This design review covers a minibinder of 67 residues against the Bacterial toxin 50 domain-containing protein from Eubacteriales. The target chain, which may be one domain of a longer protein, reads: MGHGYKGDTGHHHSITENLSSLTSSYDYYNGYFGKKGQGRDYVRNITSADPVKIAQDFYDKAAHGGIELPMSNGKGHYTKMKDGSILSYREVSSSDGTPAVEINIKKSTNHGGIKYQKIHFVKGR
The binder at the outset reads: NLLERLSRANLRRAIRRAMERLGMSVEEAGEYVMFDLKDEVEEADLDLLEFFDKLDDIVEDIKREMQ

Folding the sequences together gives this model.
């Protein structure tokens, strides 16, 4: 019988346990991914040739080990991590039509310096 | 209109309705209402983090009443 933490969930306990897989693929500095977008400091941009694919990759890595649920408004999905973090994903955000991932650590007991942020995945060259 | 829907009284009522009609815990109902409204808060350029705090306060109030 395995130890309860690995075998019971098959999942990570907190968003910080996913951080290394994220930072291996995505620029990260001072609690934020990507570059500052327009408006509030927590609005971030990650530029790629295929924004939908990269947004899905980011979300899959960030939400690994959580429990995924559909959003009440029908526009996407969110994942509750064991530490209280909520990751959400939308293919088409209402603010600018780009795919977006929101990292909401407000209720997290173990966020490791990751800040609340909404990341837009934008088409680049 | 959005400002009325974001009043403490209306947010509390929405959370209570989700608990009663959908069988949600108070925490689940708070999440439900959060995702139901957060786009409109963002589109109106209102303080999204303040909105989250207000919902948290309401959820905690309801939890205290349930004791």
């Amino acid at each position: 019988m395995g130890h309860g933490y690995k075998g019971d969930t098959g999942h990570h306990h907190s968003i910080t346990e996913n951080l290394s897989s994220l930072t291996s693929s995505y620029d990260y500095y001072n609690g934020y991914f990507g570059k500052k977008g327009q408006g509030r400091d927590y609005v971030r941009n990650i530029t790629s040739a295929d924004p939908v694919k990269i947004a899905q990759d980011f979300y899959d890595k960030a939400a690994h080990g959580g429990i995924e649920l559909p959003m009440s408004n029908g526009k996407g999905h969110y994942t509750k991590m064991k530490d209280g973090s909520i990751l959400s994903y939308r293919e088409v955000s209402s603010s600018d039509g780009t795919p977006a991932v929101e990292i909401n650590i407000k209720k997290s007991t173990n966020h490791g310096g990751i800040k609340y942020q909404k990341i837009h995945f934008v088409k680049g060259r | 209109n959005l400002l009325e829907r974001l009043s403490r009284a209306n947010l509390r009522r929405a959370i209570r309705r989700a608990m009663e009609r959908l069988g949600m815990s108070v925490e689940e109902a708070g999440e439900y209402v959060m995702f139901d409204l957060k786009d409109e808060v963002e589109e109106a350029d209102l303080d999204l983090l303040e909105f989250f705090d207000k919902l948290d306060d309401i959820v905690e109030d309801i939890k205290r009443e349930m004791q």

The site on the target is a run of strands (Y78, K80, I86, S88, R90, E102, N104, K118, H120) bordered by loops that include R40, Y42, S72, N73, K75, S93 to S95, K106, K107 and Y116. It is rich in lysine and arginine, and E102 is the one acid among these residues. The binder covers it with helix 3, which carries residues 31 to 43, and helix 4, which carries residues 48 to 56. A short loop holding D45 and D47 joins them. Everything below, structures and outcomes alike, is computed from a model's view of the interface; nothing has been measured.

The first mutation is L49E, on helix 4. The short version for L49E: likely worse binding. In the parent, the binder's L49 packs against the target's Y116. The model gives no trustworthy placement for the mutant, so its new contacts cannot be read. A plausible reason is that a charged side chain replaces a greasy one against an aromatic ring. The parent stays.

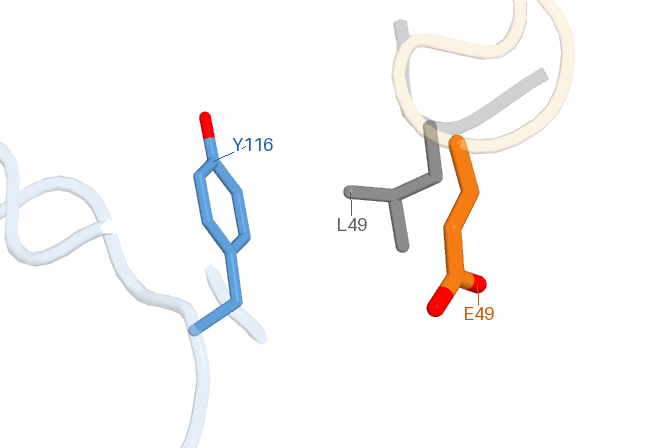
L49E on the binder, old side chain gray and new one orange, beside the target's Y116 in blue. The close-ups each come from a single predicted structure, whose polar contacts are dashed; the text goes by what most predictions agree on, which may be fewer bonds.

Next is E42Y, on helix 3. Taken on its own, E42Y is predicted to disfavor binding. The parent's E42 packs on the target's K118 and forms a salt bridge with it. Tyrosine has no negative charge to offer that lysine, which probably explains the loss, though the mutant's own pose is too uncertain to confirm it. The parent is kept.

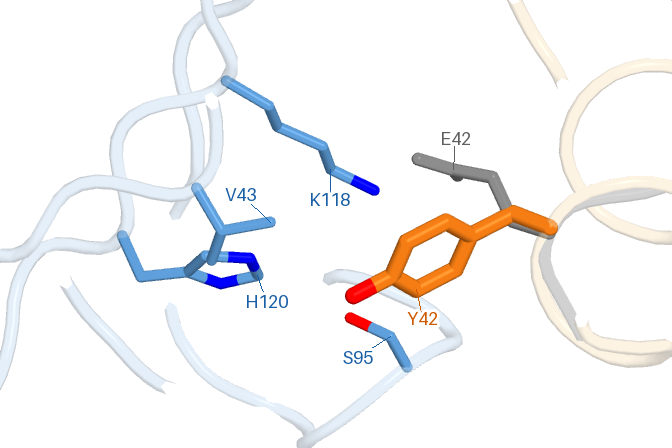
E42Y laid onto the parent's pose, with the target's V43, S95, K118 and H120.

Y32D sits near the start of helix 3. Carrying Y32D, the binder is expected to attach to the target with about equal firmness. The parent's Y32 packs on the target's S72, and its backbone hydrogen-bonds to the same residue. Where D32 points is not reliably modelled, so the contacts cannot say what replaces the tyrosine's packing. The mutation is not carried forward.

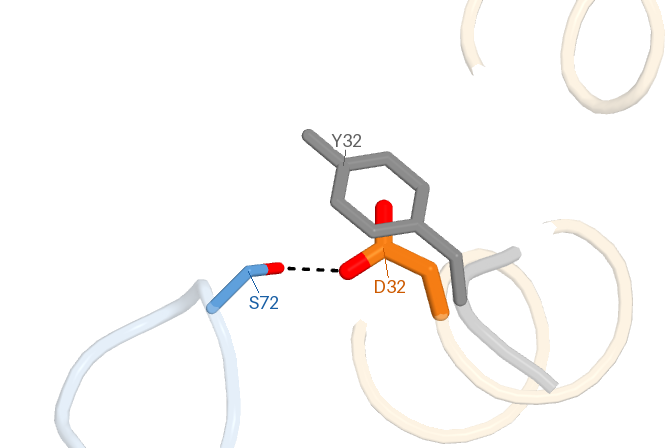
Y32D on the binder, with the target's S72.

D45T falls in the loop between the helices. If D45T is made, binding to the target is likely to be poorer. Yet the parent's D45 makes only slight contact with the target's R40, and the mutant has no dependable pose. The contacts therefore do not explain the drop; losing a negative charge near an arginine is one possible cause. The parent remains as it was.

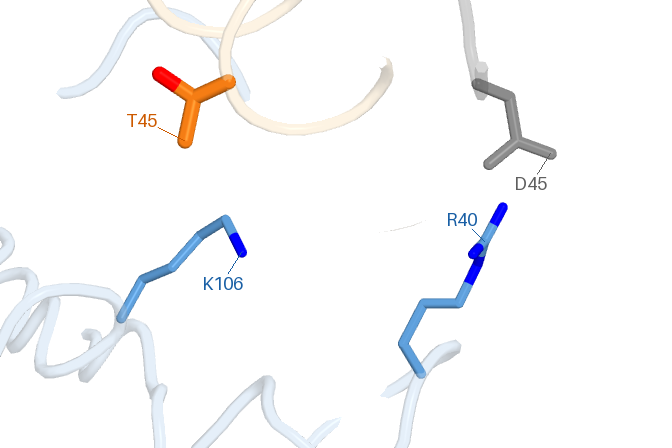
D45T laid onto the parent's pose, with the target's R40 and K106.

F52W is on helix 4, one turn beyond position 49. If the binder takes on F52W, its engagement with the target will likely be enhanced. F52 packs only on the target's Y116. W52 keeps that contact, reaches I86 and N104 as well, and hydrogen-bonds to E102. The likely reason is that tryptophan is a larger aromatic that can also hydrogen-bond. This mutant becomes the new parent.

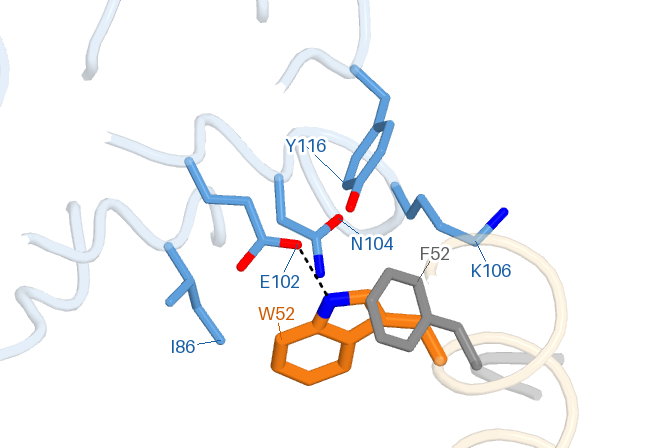
F52W on the binder, with the target's I86, E102, N104, K106 and Y116.

K38E reverses a charge in the middle of helix 3. The short version for K38E: likely much better binding. The parent's K38 forms a salt bridge with the target's E102 and hydrogen-bonds to S88. E38 gives those up and sits near E102 with like charge, but it pairs with both R90 and K118. An acid probably suits this spot because the bases around it outnumber the single acid. Some backbone hydrogen bonds to S72 disappear elsewhere, while F35 gains one to R90. The mutant is carried forward.

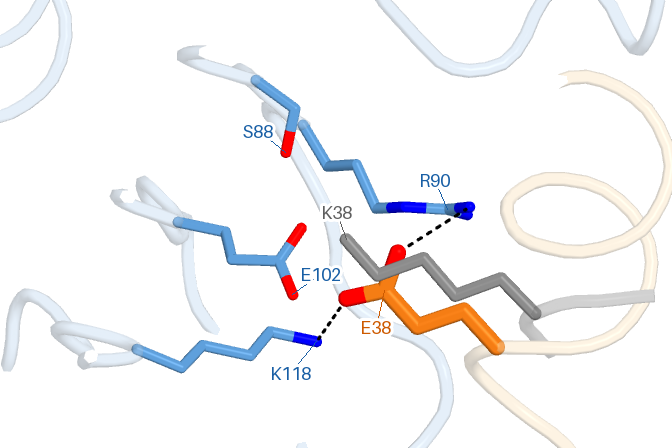
K38E on the binder, with the target's S88, R90, E102 and K118.

D45L returns to the loop. Taken on its own, D45L is predicted to disfavor binding strongly. In the current parent, D45 is well engaged: it forms a salt bridge with the target's R40, and its backbone hydrogen-bonds there too. Leucine cannot pair with an arginine, which is the probable cause, although the mutant's pose is not trustworthy. The parent stands.

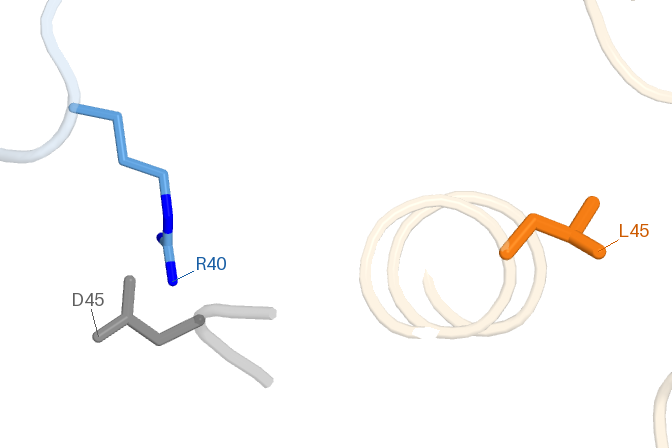
D45L laid onto the parent's pose, with the target's R40.

L49K tries the opposite charge to the first mutation at this position. Carrying L49K, the binder is expected to attach to the target with roughly equal firmness. L49 packs on the target's K106 and Y116; K49 keeps both and adds Y42. Lysine's long carbon chain may be enough to preserve the packing, even with a positive charge at its end. The parent is retained.

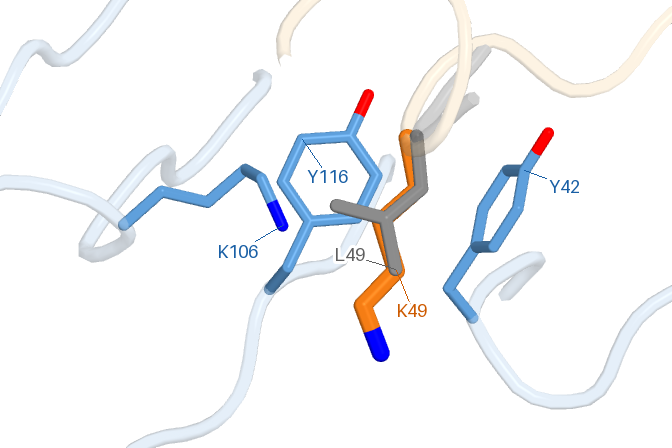
L49K on the binder, with the target's Y42, K106 and Y116.

E42S shortens a helix 3 side chain and removes its charge. If E42S is made, binding to the target is likely to be far poorer. E42 forms a salt bridge with the target's K118, packs on K118 and S95, and hydrogen-bonds to S95. S42 loses all of this and only grazes V43. Serine is probably too small, and being neutral it cannot pair with the lysine. The parent is unchanged.

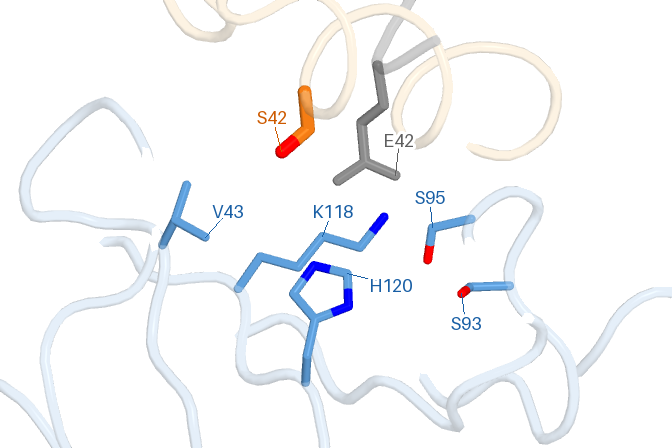
E42S on the binder, with the target's V43, S93, S95, K118 and H120.

D47E lengthens an acid in the loop without changing its charge. If the binder takes on D47E, its engagement with the target will likely be impaired. E47 keeps the parent's salt bridge and packing with the target's R40 and even adds packing on Y42. Elsewhere, L48 loses its backbone hydrogen bond to Y42 and E31 its packing on I86. Charge cannot account for the result; the extra length may disturb the neighboring contacts. The mutation is dropped.

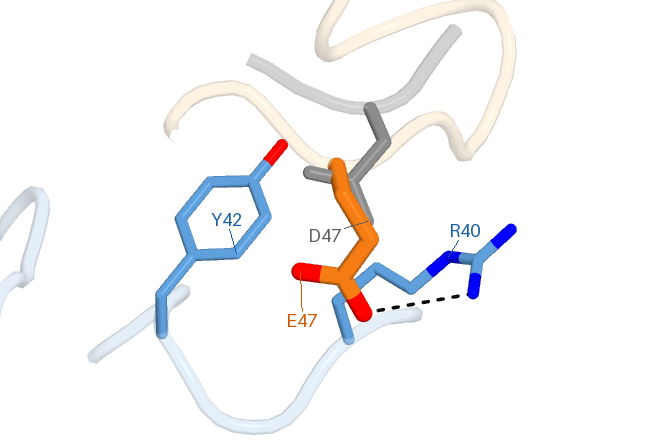
D47E on the binder, with the target's R40 and Y42.

E38R puts a positive charge back on helix 3. The short version for E38R: likely worse binding. R38 pairs with the target's E102 and hydrogen-bonds to S88, much as the original lysine did, but the parent's salt bridges to R90 and K118 are gone. The probable reason is again charge: a base gains one acid and forfeits two basic partners. E38 stays in the parent.

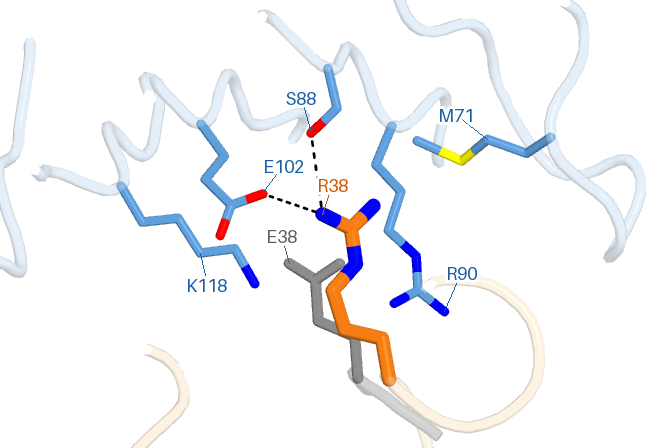
E38R on the binder, with the target's M71, S88, R90, E102 and K118.

F35G strips the side chain from a central helix 3 position. Taken on its own, F35G is predicted to disfavor binding by a wide margin. F35 packs on the target's M71, Y78 and S88, while its backbone hydrogen-bonds to N73 and R90. Glycine has no side chain to fill that space, the likeliest reason for the loss, though the mutant's pose cannot be relied on. The parent keeps its phenylalanine.

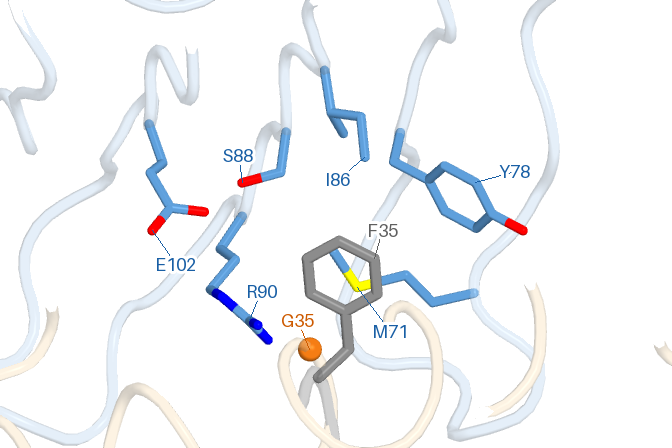
F35G on the binder, with the target's M71, Y78, I86, S88, R90 and E102.

F35Y makes a gentler change at the same place, adding one hydroxyl. Carrying F35Y, the binder is expected to attach to the target less firmly. Y35 still packs on the target's M71, Y78 and S88, but its backbone no longer hydrogen-bonds to N73, and W52 loses N104. The hydroxyl may be unwelcome in a largely greasy contact. The parent is kept.

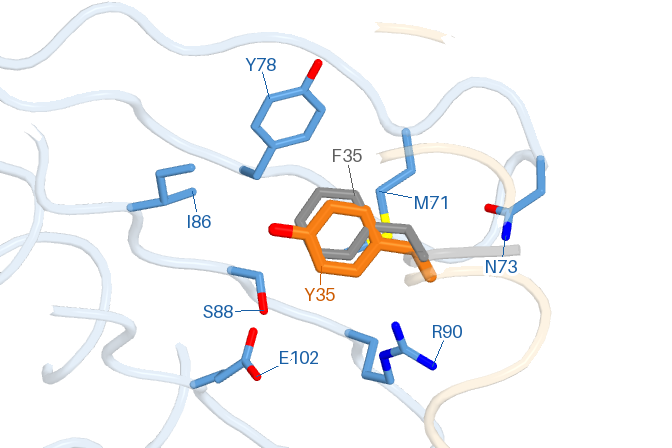
F35Y on the binder, with the target's M71, N73, Y78, I86, S88, R90 and E102.

D56R reverses a charge toward the far end of helix 4. If D56R is made, binding to the target is likely to be far poorer. D56 forms a salt bridge with the target's K107; R56 instead lies close to K106 with the same charge. Repulsion in place of attraction is the natural inference, and W52 also loses its packing on K106. The parent is untouched.

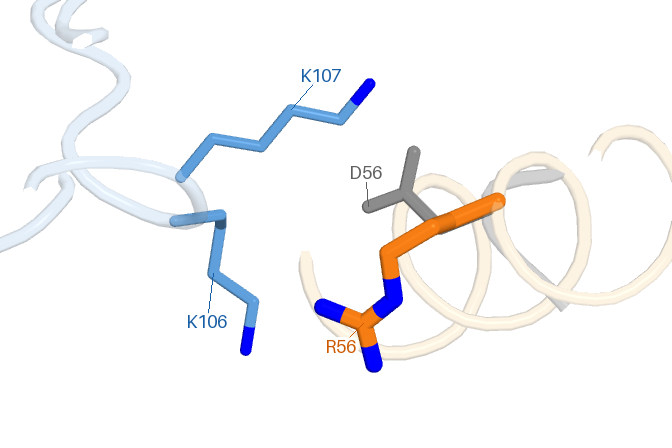
D56R on the binder, with the target's K106 and K107.

D36E lengthens another helix 3 acid. If the binder takes on D36E, its engagement with the target will likely be preserved. Before and after, the residue makes only glancing contact with the target's N73. With so little at stake there, one more carbon plausibly matters little, and a new salt bridge from D39 to K75 brings no clear gain. The mutation is not adopted.

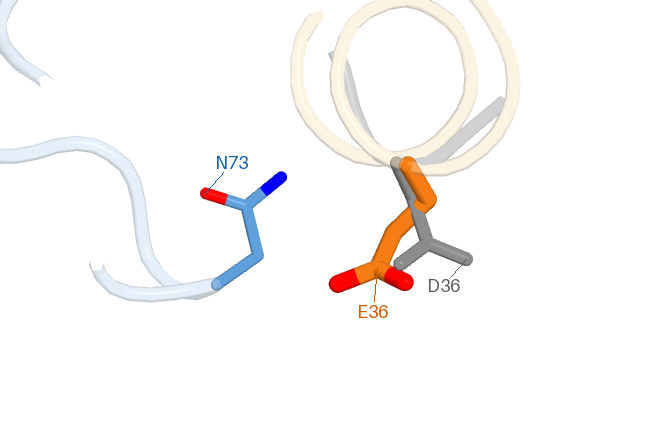
D36E on the binder, with the target's N73.

W52Y tests a smaller aromatic on helix 4. The short version for W52Y: likely no real change. Y52 keeps the parent's hydrogen bond to the target's E102 and its packing on E102, K106 and Y116, losing only N104. Tyrosine is also aromatic and able to hydrogen-bond, which probably explains the tie. The parent retains W52.

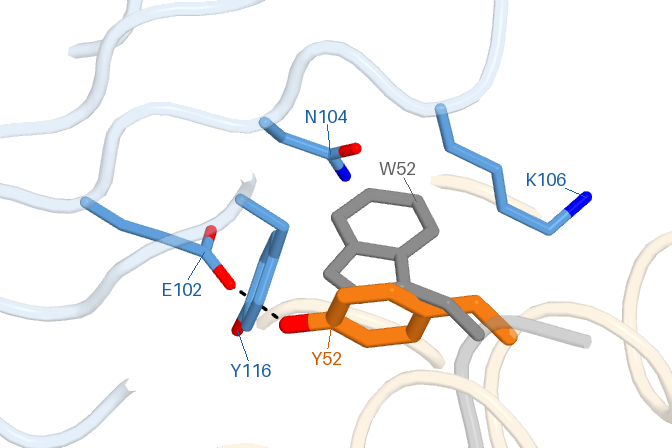
W52Y on the binder, with the target's E102, N104, K106 and Y116.

Y32D comes round again, now in a parent that carries E38 and W52. Taken on its own, Y32D is predicted to favor binding. Here Y32 merely packs on the target's S72, its backbone hydrogen bond having gone. D32 hydrogen-bonds to S72 and to that residue's backbone. A small polar serine is probably better met by a compact acid than by a bulky ring. This mutant becomes the parent.

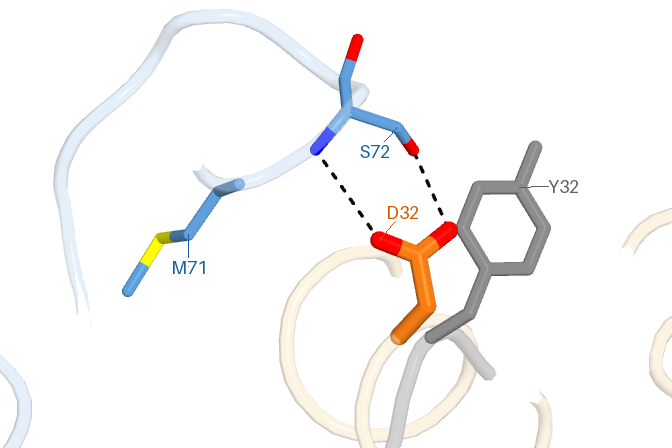
Y32D on the binder, with the target's M71 and S72.

L49E is also retried in the new setting. Carrying L49E, the binder is expected to attach to the target with about equal firmness. E49 packs on the target's Y42, K106 and Y116 and gains a salt bridge with K106. Against that, D32 loses its hydrogen bond to the backbone of S72, and E42 loses one to H120. These gains and losses may roughly cancel. The parent keeps L49.

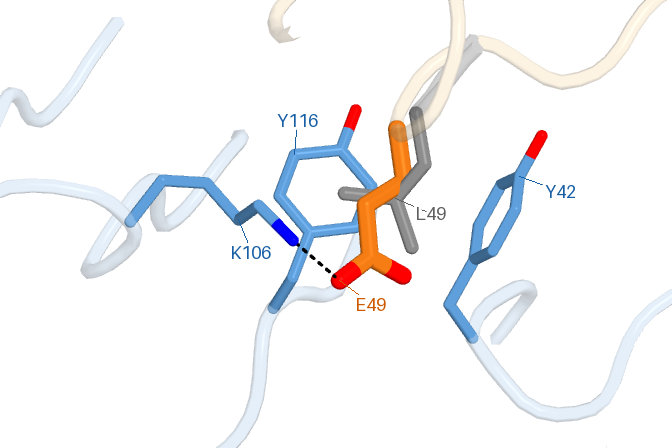
L49E on the binder, with the target's Y42, K106 and Y116.

The best design is therefore the Y32D mutant, which differs from the starting binder by F52W, K38E and Y32D and is predicted to bind far better than it. Its sequence reads: NLLERLSRANLRRAIRRAMERLGMSVEEAGEDVMFDLEDEVEEADLDLLEFWDKLDDIVEDIKREMQ

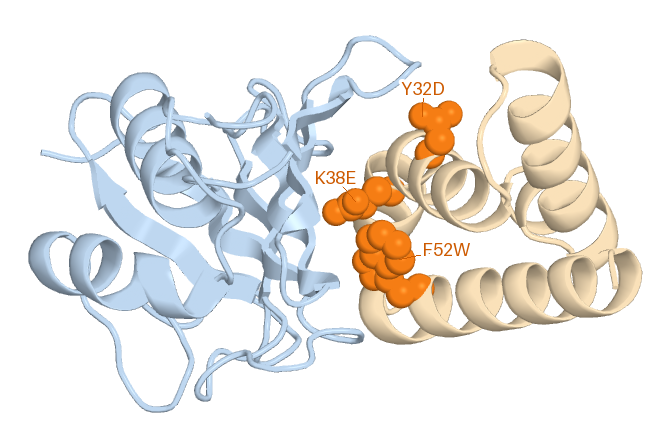
The whole complex, target pale blue and binder pale orange, with the side chains that differ from the start as orange spheres.

What this target wants, on these predictions, is acid set against its many bases. Position 38 favors glutamate near R90 and K118; both lysine and arginine fare worse there, even though they pair with E102. Position 42 needs glutamate for K118, and neither tyrosine nor serine replaces it. In the loop, aspartate is favored at 45 and 47, facing R40, and at 47 even glutamate is predicted to be poorer. Position 56 calls for an acid near K106 and K107, and a base there should be avoided. D39 and D53 also form salt bridges with target lysines, but neither was varied.

The greasy center is position 35, where phenylalanine is preferred: removing the ring costs a great deal, and adding a hydroxyl costs something. Position 52 wants an aromatic, with tryptophan favored over phenylalanine and tyrosine about level with tryptophan. Position 32 is less settled, since aspartate is neutral in the starting binder and helpful only in the later one. Position 49 is tolerant in the improved designs, where lysine and glutamate roughly match leucine, although glutamate looked worse at the outset. Position 36 seems indifferent to the length of its acid. Lessons at 32 and 49 thus depend on the rest of the binder, and are worth testing again whenever the parent changes.